Researcher: The target is a CENP-V/GFA domain-containing protein from Pseudomonadota.

Target sequence: MSEKFTAHGKCLCGAVTFTAAAVVKEIGACHCSMCRTWSGGPFLGLDCGTQVTFIGDVSSFSSSDWAERGFCPHCGTHLFYKLIGNQTFIMPVGLFDAQTDLVFDHQIFIDEKPSYYSFKQTTPTMTGAEVFAALAPKE

Starting nanobody: QLQLVESGGGLVQAGGSLRLSCTASGSVSINGWFRQGPGKEREFVAYINSYDGKTFYADSVKGRFTISRDNAKNTLYLQMNSLKSEDTAVYYCAAVFDIYDKEAVWGKGTRVTVSS

A model of the two together, with the target as the first chain:
């Protein structure tokens, strides 16, 4: 079972700060086109669950019927990808104060990764089809 | 409440073709097809990304099935060609929206039976 920890961070300008109470230490990289458009590169995210508190103004963009992406309206810093239905936050790893035990754990949509970059670390990977296959109910 | 409804299922001979449709009672991006064969778990068939239109297919259907979407009608399609007996299943459409939480809204299903 994954350990969870409390972590803190802020946007570049400091107008938004946050505390995430139950952060999973495993970093996932998403190479899909939407994440690369939003992040300017692969999205390196941490699963922060639902217990995330922000101080300051946060703007959002509805990227689909069920999800939004949050950012600081003053400096544009990306703050989260959030599922509206269950309120789960996936947050850019670079937002957090220094943490020594984070682990680059996995990569998804590896078949959408452009050829101009690769991570040195060896991790499990999933193609888009494999990601969608994992969404099927196990009943 | 949001409901997804599949149609177009039926009995078809091996080698034949069938086109499934899916509509929603509300405003939602319908983007995936799954199926459940007799005595089996539900499995992925096809997905279309609503942002850039990129498609993804299970290996077992690649080259035979085509997913498409008519945005004006808010309708998702699955064109099934060169059908085989192993394609016999209940087919479900889905509004699948996030790889992190593995959540979807599911349709009621439409039965496809492929006879030899």
């Amino acid at each position: 079972m994954s350990e969870k920890f409390t972590a803190h961070g802020k946007c570049l300008c400091g107008a938004v700060t946050f505390t995430a109470a139950a952060v999973v230490k495993e970093i996932g990289a998403c190479h899909c086109s939407m994440c690369r458009t939003w992040s300017g590169g692969p999205f390196l995210g941490l699963d922060c669950g639902t217990q995330v508190t922000f101080i300051g103004d946060v703007s959002s963009f509805s990227s689909s019927d069920w999800a939004e992406r949050g950012f600081c309206p003053h400096c544009g810093t990306h703050l989260f990808y959030k599922l509206i239905g269950n309120q789960t936050f996936i947050m850019p790893v670079g937002l957090f104060d220094a943490q020594t035990d984070l682990v680059f754990d996995h990569q998804i949509f590896i078949d959408e990764k452009p050829s101009y970059y690769s991570f040195k670390q060896t991790t499990p990977t999933m193609t888009g089809a494999e990601v969608f296959a994992a969404l099927a109910p196990k009943e | 409440q949001l409901q997804l409804v599949e149609s177009g299922g039926g009995l078809v001979q091996a080698g034949g073709s069938l086109r499934l449709s899916c509509t929603a009672s509300g405003s939602v991006s319908i983007n995936g097809w799954f199926r459940q064969g007799p005595g089996k778990e539900r499995e992925f068939v096809a997905y279309i990304n609503s942002y850039d239109g990129k498609t993804f297919y299970a290996d077992s259907v690649k080259g035979r099935f085509t997913i498409s979407r008519d945005n004006a009608k808010n309708t998702l399609y699955l064109q099934m060609n060169s059908l085989k007996s192993e394609d016999t299943a209940v087919y479900y459409c889905a509004a699948v929206f996030d790889i992190y939480d593995k959540e979807a809204v599911w349709g009621k299903g439409t039965r496809v039976t492929v006879s030899s």

Modeller: Every structure and binding outcome here is a computed prediction, with nothing measured.

Researcher: Numbering each chain sequentially, the first trial changes binder Ser29 to Trp, Tyr51 to Leu and Lys54 to Arg. Ser29 makes a backbone hydrogen bond to target Asp65, while the other two rest against target Met34 and Glu112. What happens?

Modeller: Predicted binding is reduced, so the start remains the working design. The variant cannot be placed reliably on the target, and no single substitution can be blamed.

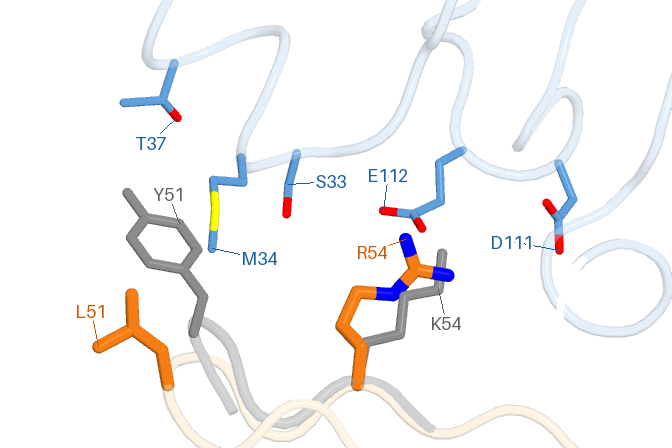
Tyr51 to Leu and Lys54 to Arg, overlaid on the earlier pose, with old side chains gray, new ones orange and target residues, including Met34 and Glu112, blue. Here and below, any dashes link polar atoms that lie close in one sampled model; the text goes by what most predictions agree on, which may be fewer bonds.

Researcher: What about Ser29 to Arg, again beside target Asp65, with Ile99 to Leu? Ile99 touches target Val131.

Modeller: Computed binding goes down. The complex is too uncertain to show what either new side chain does.

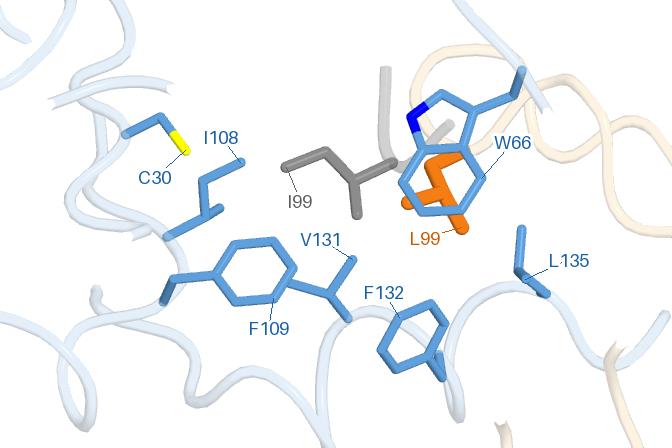
Ile99 to Leu, with target Ile108, Val131 and Phe132.

Researcher: Asp52 hydrogen-bonds to target Ser33, Phe97 lies against target Trp66, and Lys102 against target Leu135. How do Asp52 to Ser, Phe97 to Thr and Lys102 to Thr fare?

Modeller: They give a predicted loss, with no dependable binding geometry. All three side chains get shorter and may fall short of their partners.

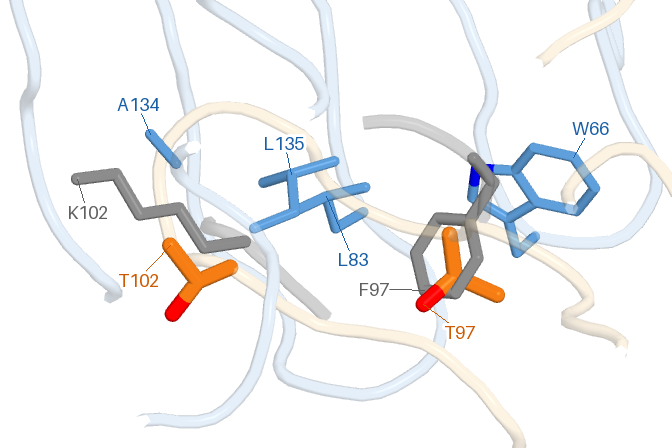
Phe97 to Thr and Lys102 to Thr, overlaid on the earlier pose by target Trp66 and Leu135.

Researcher: And Ser27 to Asn alone? The serine has no consistent contact with the target.

Modeller: Predicted binding is essentially unchanged. Asparagine finds no lasting partner either, which probably explains it, and the working design keeps serine.

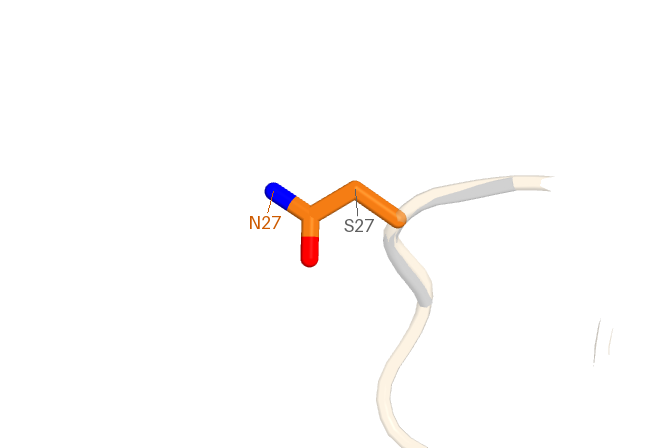
Ser27 to Asn, with the old binder overlaid on the new pose and no target residue near enough to draw.

Researcher: Suppose Ser29 to Arg comes with Tyr47 to Trp. Ser29 has its backbone bond to target Asp65, and Tyr47 meets target Phe132.

Modeller: That pair is predicted to weaken binding, and its contacts cannot be trusted. Every variant with a bulky residue at 29 loses ground, which hints at limited room, but each carries other substitutions.

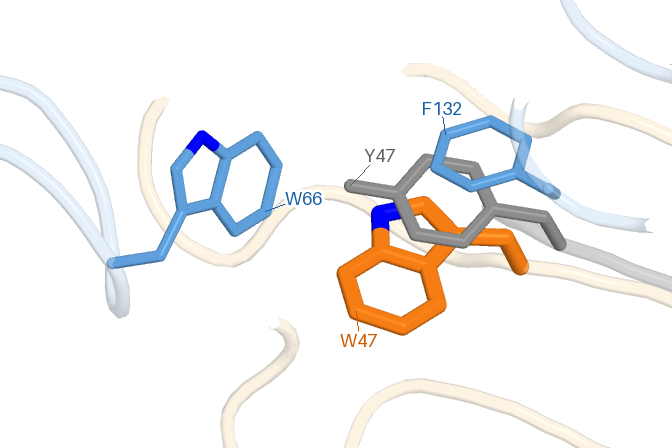
Tyr47 to Trp, with target Trp66 and Phe132.

Researcher: Next are Lys54 to Arg, Phe97 to Arg and Glu103 to Tyr. The first two positions touch target Glu112 and Trp66, while Glu103 only grazes target Asn86.

Modeller: Predicted binding is reduced, and no clear arrangement emerges. Putting a charge where a phenyl ring meets tryptophan could be costly, though this trial does not isolate that.

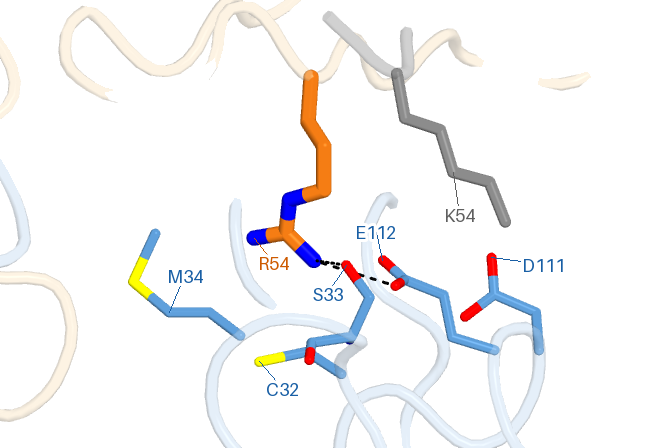
Lys54 to Arg, with target Ser33, Asp111 and Glu112.

Researcher: What do Phe97 to Trp and Asp98 to Tyr do? The old residues sit against target Trp66 and Leu83, respectively.

Modeller: They are predicted to destabilize the complex. The binder's placement is doubtful, so crowding by two larger side chains is only a guess.

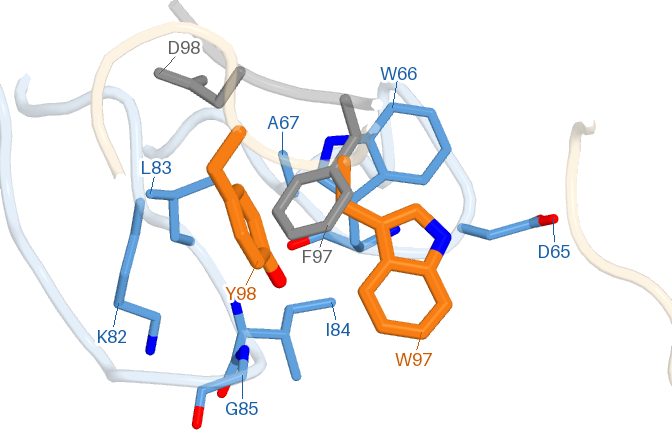
Phe97 to Trp and Asp98 to Tyr, overlaid on the earlier pose by target Trp66 and Leu83.

Researcher: And Asp98 to Val by itself, at that contact with target Leu83?

Modeller: Computed binding goes down, again without a reliable structure. A neighbouring leucine might seem to invite a hydrophobic residue, but both variants lacking Asp98 suffer, suggesting that its small polar side chain matters.

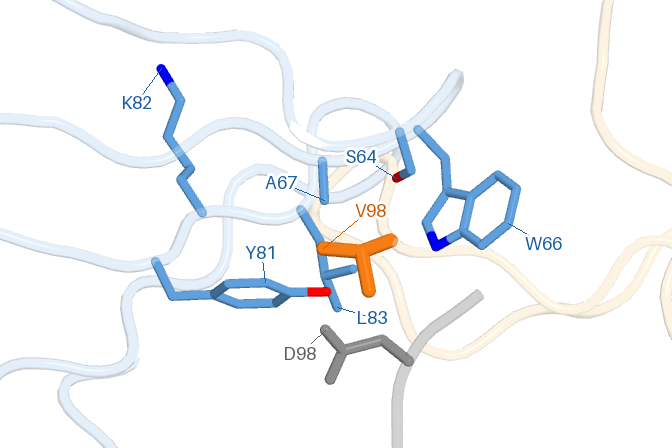
Asp98 to Val, overlaid on the earlier pose by target Trp66, Tyr81 and Leu83.

Researcher: Take Val28 to Asp, Tyr47 to Pro and Tyr51 to Arg. Val28 just brushes target Asp65, and the tyrosines contact target Phe132 and Met34.

Modeller: The result is a predicted loss, with the binding mode unresolved. Plausible costs include adjacent negative charges, two missing aromatic rings and a proline straining the nanobody framework.

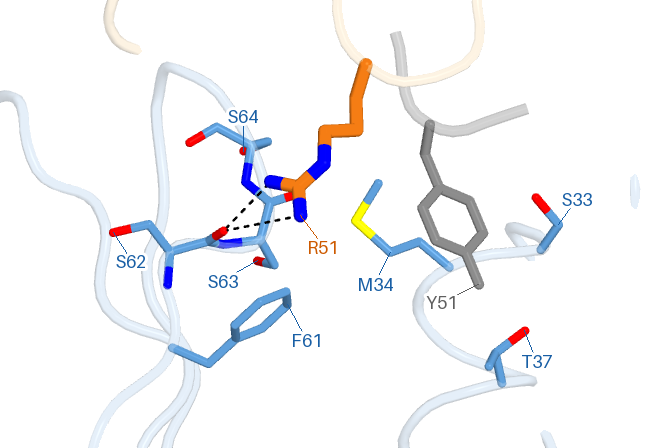
Tyr51 to Arg, with target Ser33, Met34 and Thr37.

Researcher: How about Phe97 to Leu and Lys102 to Arg, where the old residues touch target Trp66 and Leu135?

Modeller: Computed binding stays about level, so the start is still the working design. Leu97 stays against target Trp66 and adds a backbone hydrogen bond to it, while Arg102 spans target Ala134 and Leu135. Each seems to preserve enough of the old chemistry.

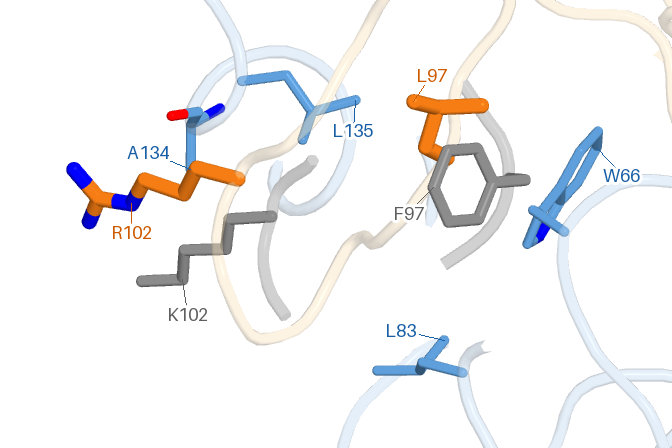
Phe97 to Leu and Lys102 to Arg, with target Trp66, Ala134 and Leu135.

Researcher: Binder Asn49 has no regular partner on the target. What does Asn49 to Arg do?

Modeller: Predicted binding is greatly improved, and this becomes the working design. Arg49 forms a salt bridge with target Glu112 and a hydrogen bond to target Ser33, though binder Phe56 loses touch with that glutamate. The long, positive side chain apparently reaches polar groups that asparagine cannot.

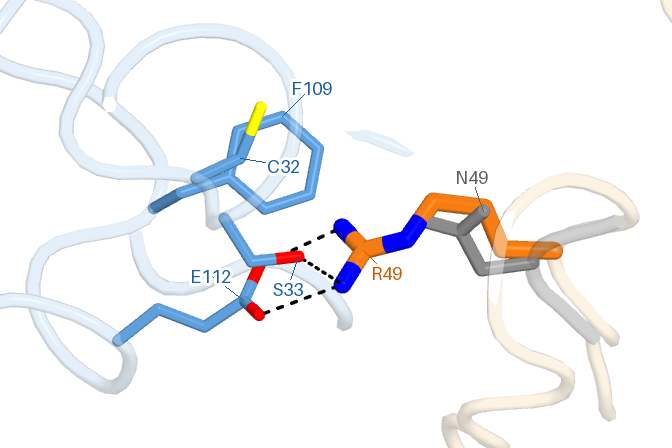
Asn49 to Arg, with target Ser33 and Glu112.

Researcher: From there, consider Asp52 to Ser and Phe97 to Tyr. Asp52 bonds to target Ser33 but lies near the like charge of target Glu112. Phe97 rests on target Trp66.

Modeller: Computed binding goes down sharply, and the binder has no convincing placement. Any relief of repulsion seems outweighed, perhaps by losing the aspartate's hydrogen bond or by adding a hydroxyl at 97.

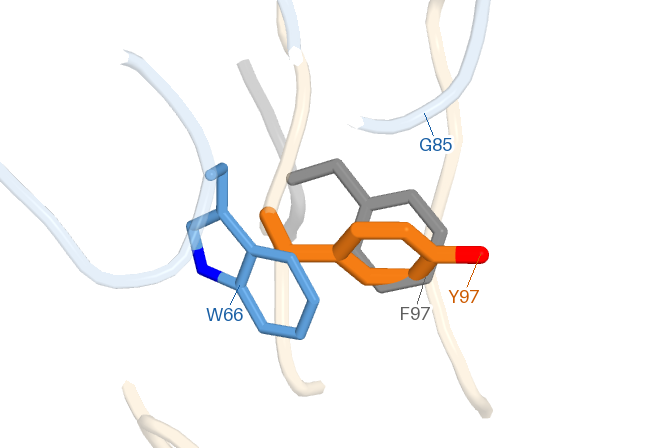
Phe97 to Tyr, overlaid on the earlier pose by target Trp66 and Gly85.

Researcher: What of Val28 to Asn with Asp101 to Ser? Val28 now touches target Trp66, and Asp101 hydrogen-bonds to target Asn86.

Modeller: It is a predicted gain, and both are carried forward. Asn28 keeps the contact with target Trp66, while Ser101 gives up the hydrogen bond and only skims target Leu83. These contacts do not explain the gain.

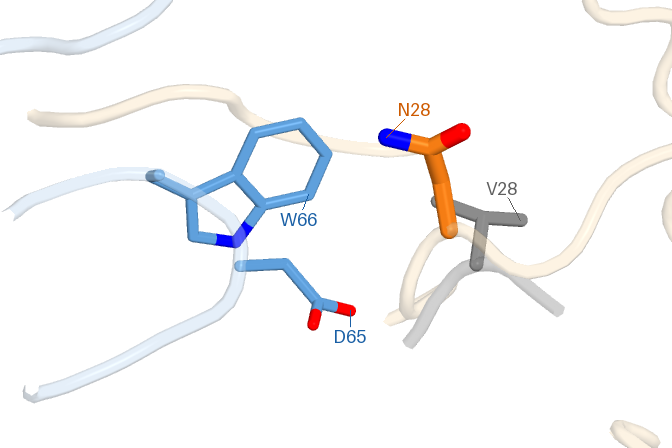
Val28 to Asn, with target Asp65 and Trp66.

Researcher: Binder Val96 makes only glancing contact with target Trp66 and Leu135. What follows from Val96 to Tyr?

Modeller: It is predicted to weaken binding, so valine stays. Tyr96 lies against target Asp65 and Trp66, but binder Asn28 and Phe97 both lose that tryptophan, with Phe97 meeting target Leu135 instead. The new ring seems to win its place at its neighbours' expense.

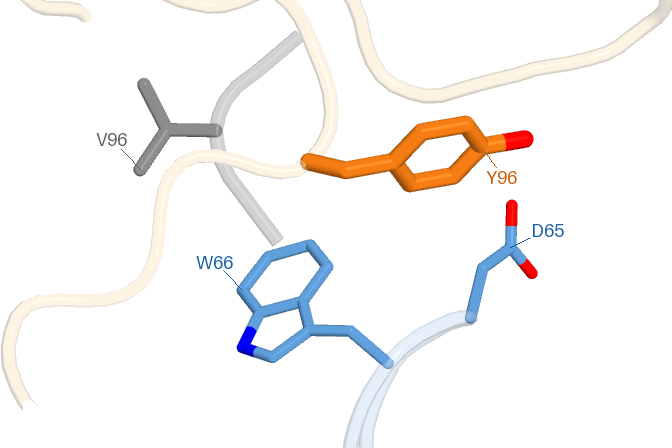
Val96 to Tyr by target Asp65 and Trp66, with the old binder overlaid on the new pose.

Researcher: Then Ser27 to Gly, Arg49 to Ala and Tyr51 to Gly? Ser27 scarcely reaches target Asp65, Arg49 bonds to target Ser33 and Glu112, and Tyr51 covers target Met34.

Modeller: That brings a large predicted loss, with no credible model of the complex. Removing the salt bridge probably contributes, given the effect of Arg49 alone, and the glycines may add looseness and cost packing.

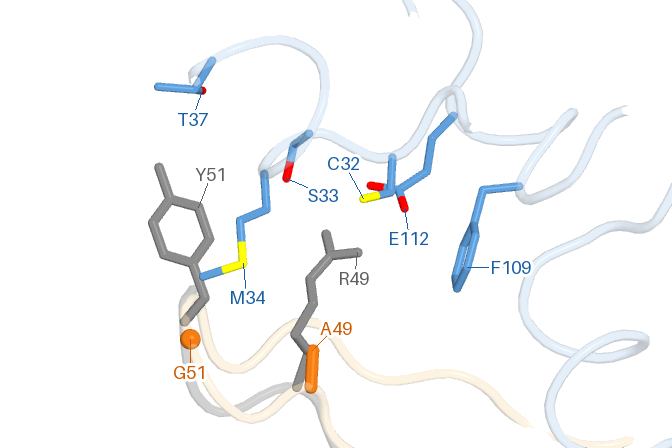
Arg49 to Ala and Tyr51 to Gly, overlaid on the earlier pose by target Ser33, Met34 and Glu112.

Researcher: Another trial combines Tyr51 to Trp, Phe56 to Gln and Phe97 to Thr. On the target, Tyr51 contacts Met34, Phe56 contacts Phe109, Gly128 and Phe132, and Phe97 contacts Trp66.

Modeller: Predicted binding is greatly reduced. Trp51 keeps target Met34 and hydrogen-bonds to target Ser33, a bond Arg49 loses. Gln56 bonds to target Asp111 and the backbone of target Ala129 but leaves both phenylalanines, and Thr97 hardly reaches target Trp66 or Leu83. The new hydrogen bonds apparently cannot repay the lost hydrophobic packing.

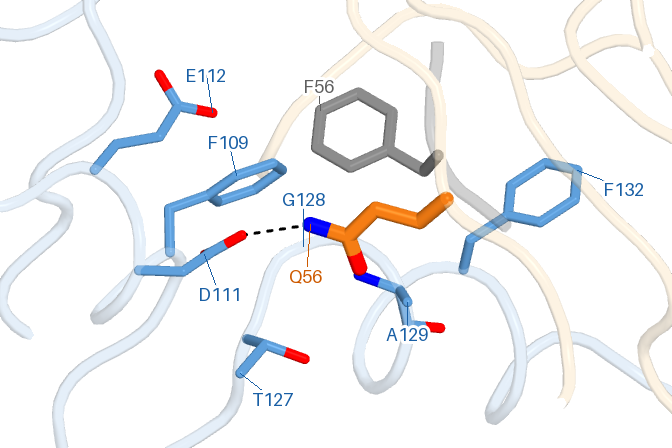
Phe56 to Gln, with target Phe109, Asp111, Ala129 and Phe132.

Researcher: What if Phe56 to Leu, on that same patch, accompanies Tyr100 to Phe? Tyr100 sits against target Tyr81, Leu83 and Ile90.

Modeller: The pair is predicted to destabilize the complex severely. Leu56 retains target Gly128 and Phe132 but loses Phe109. Phe100 keeps target Leu83 and trades the other two for target Ile108. The ring at 56 or the hydroxyl at 100 may matter, or both.

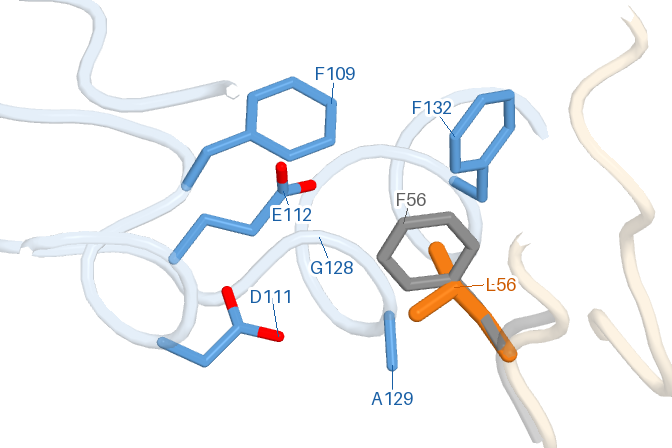
Phe56 to Leu, with target Phe109, Gly128 and Phe132.

Researcher: And Asn28 to Val, Val96 to Tyr and Phe97 to Leu? Asn28 and Phe97 both touch target Trp66, while Val96 grazes it and target Leu135.

Modeller: Computed binding goes up, and all three are kept. Tyr96 takes target Trp66, Leu97 meets target Leu135, and Val28 rests on target Asp65. Binder Asp98 gains packing and a hydrogen bond with the tryptophan, although binder Ile99 and Lys102 shed some contacts. Since Tyr96 alone is a predicted loss, it probably needs these neighbours to accommodate it.

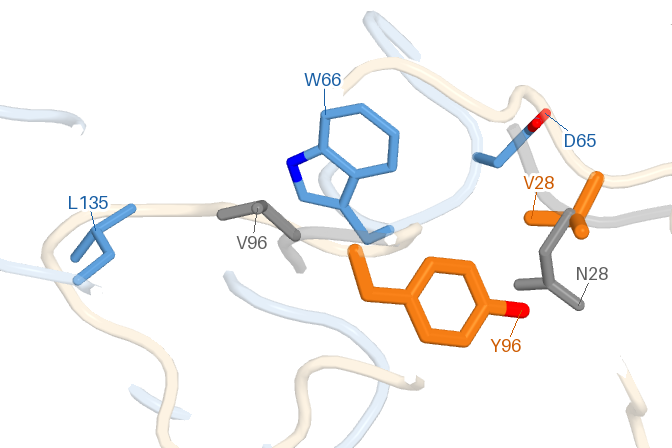
Val96 to Tyr and Asn28 to Val, with target Asp65, Trp66 and Leu135.

Researcher: Which design ranks best overall?

Modeller: That one, which differs from the start by Asn49 to Arg, Val96 to Tyr, Phe97 to Leu and Asp101 to Ser. Its predicted binding is greatly improved over the start, and its interface is modelled with confidence.

Final sequence: QLQLVESGGGLVQAGGSLRLSCTASGSVSINGWFRQGPGKEREFVAYIRSYDGKTFYADSVKGRFTISRDNAKNTLYLQMNSLKSEDTAVYYCAAYLDIYSKEAVWGKGTRVTVSS

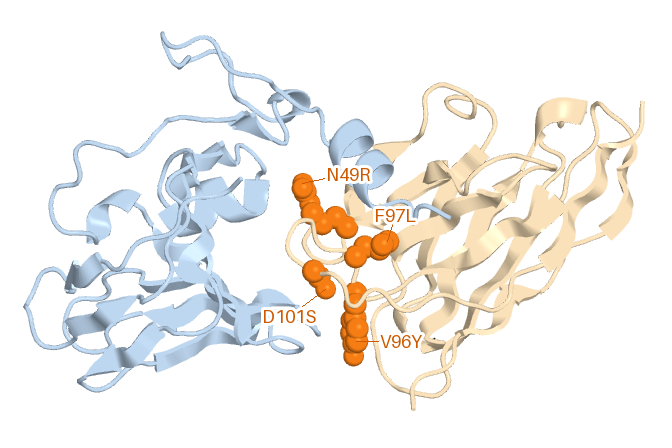
The whole final complex, with the target pale blue, the binder pale orange and side chains that differ from the start as orange spheres.

Researcher: So what does this target want from a binder?

Modeller: Most clearly, the predictions favor a long, positive side chain at binder position 49, where arginine reaches target Glu112 and Ser33. Nearby, they favor keeping Tyr51 on target Met34 and Asp52 bonded to target Ser33. They also favor aromatic cover of target Phe132 by Tyr47 and Phe56, alongside the untested Phe44, with Ile99 and Tyr100 against the target's aliphatic side chains. Apart from Arg49, that evidence comes from combined substitutions.

Around target Trp66, they favor the small, polar Asp98, and Tyr96 when it comes with the aliphatic Val28 and Leu97. They disfavor valine at 98 and Tyr96 on its own and, less certainly, bulk at 29, polar or larger residues at 97, and giving up the ring at 56, even in exchange for hydrogen bonds.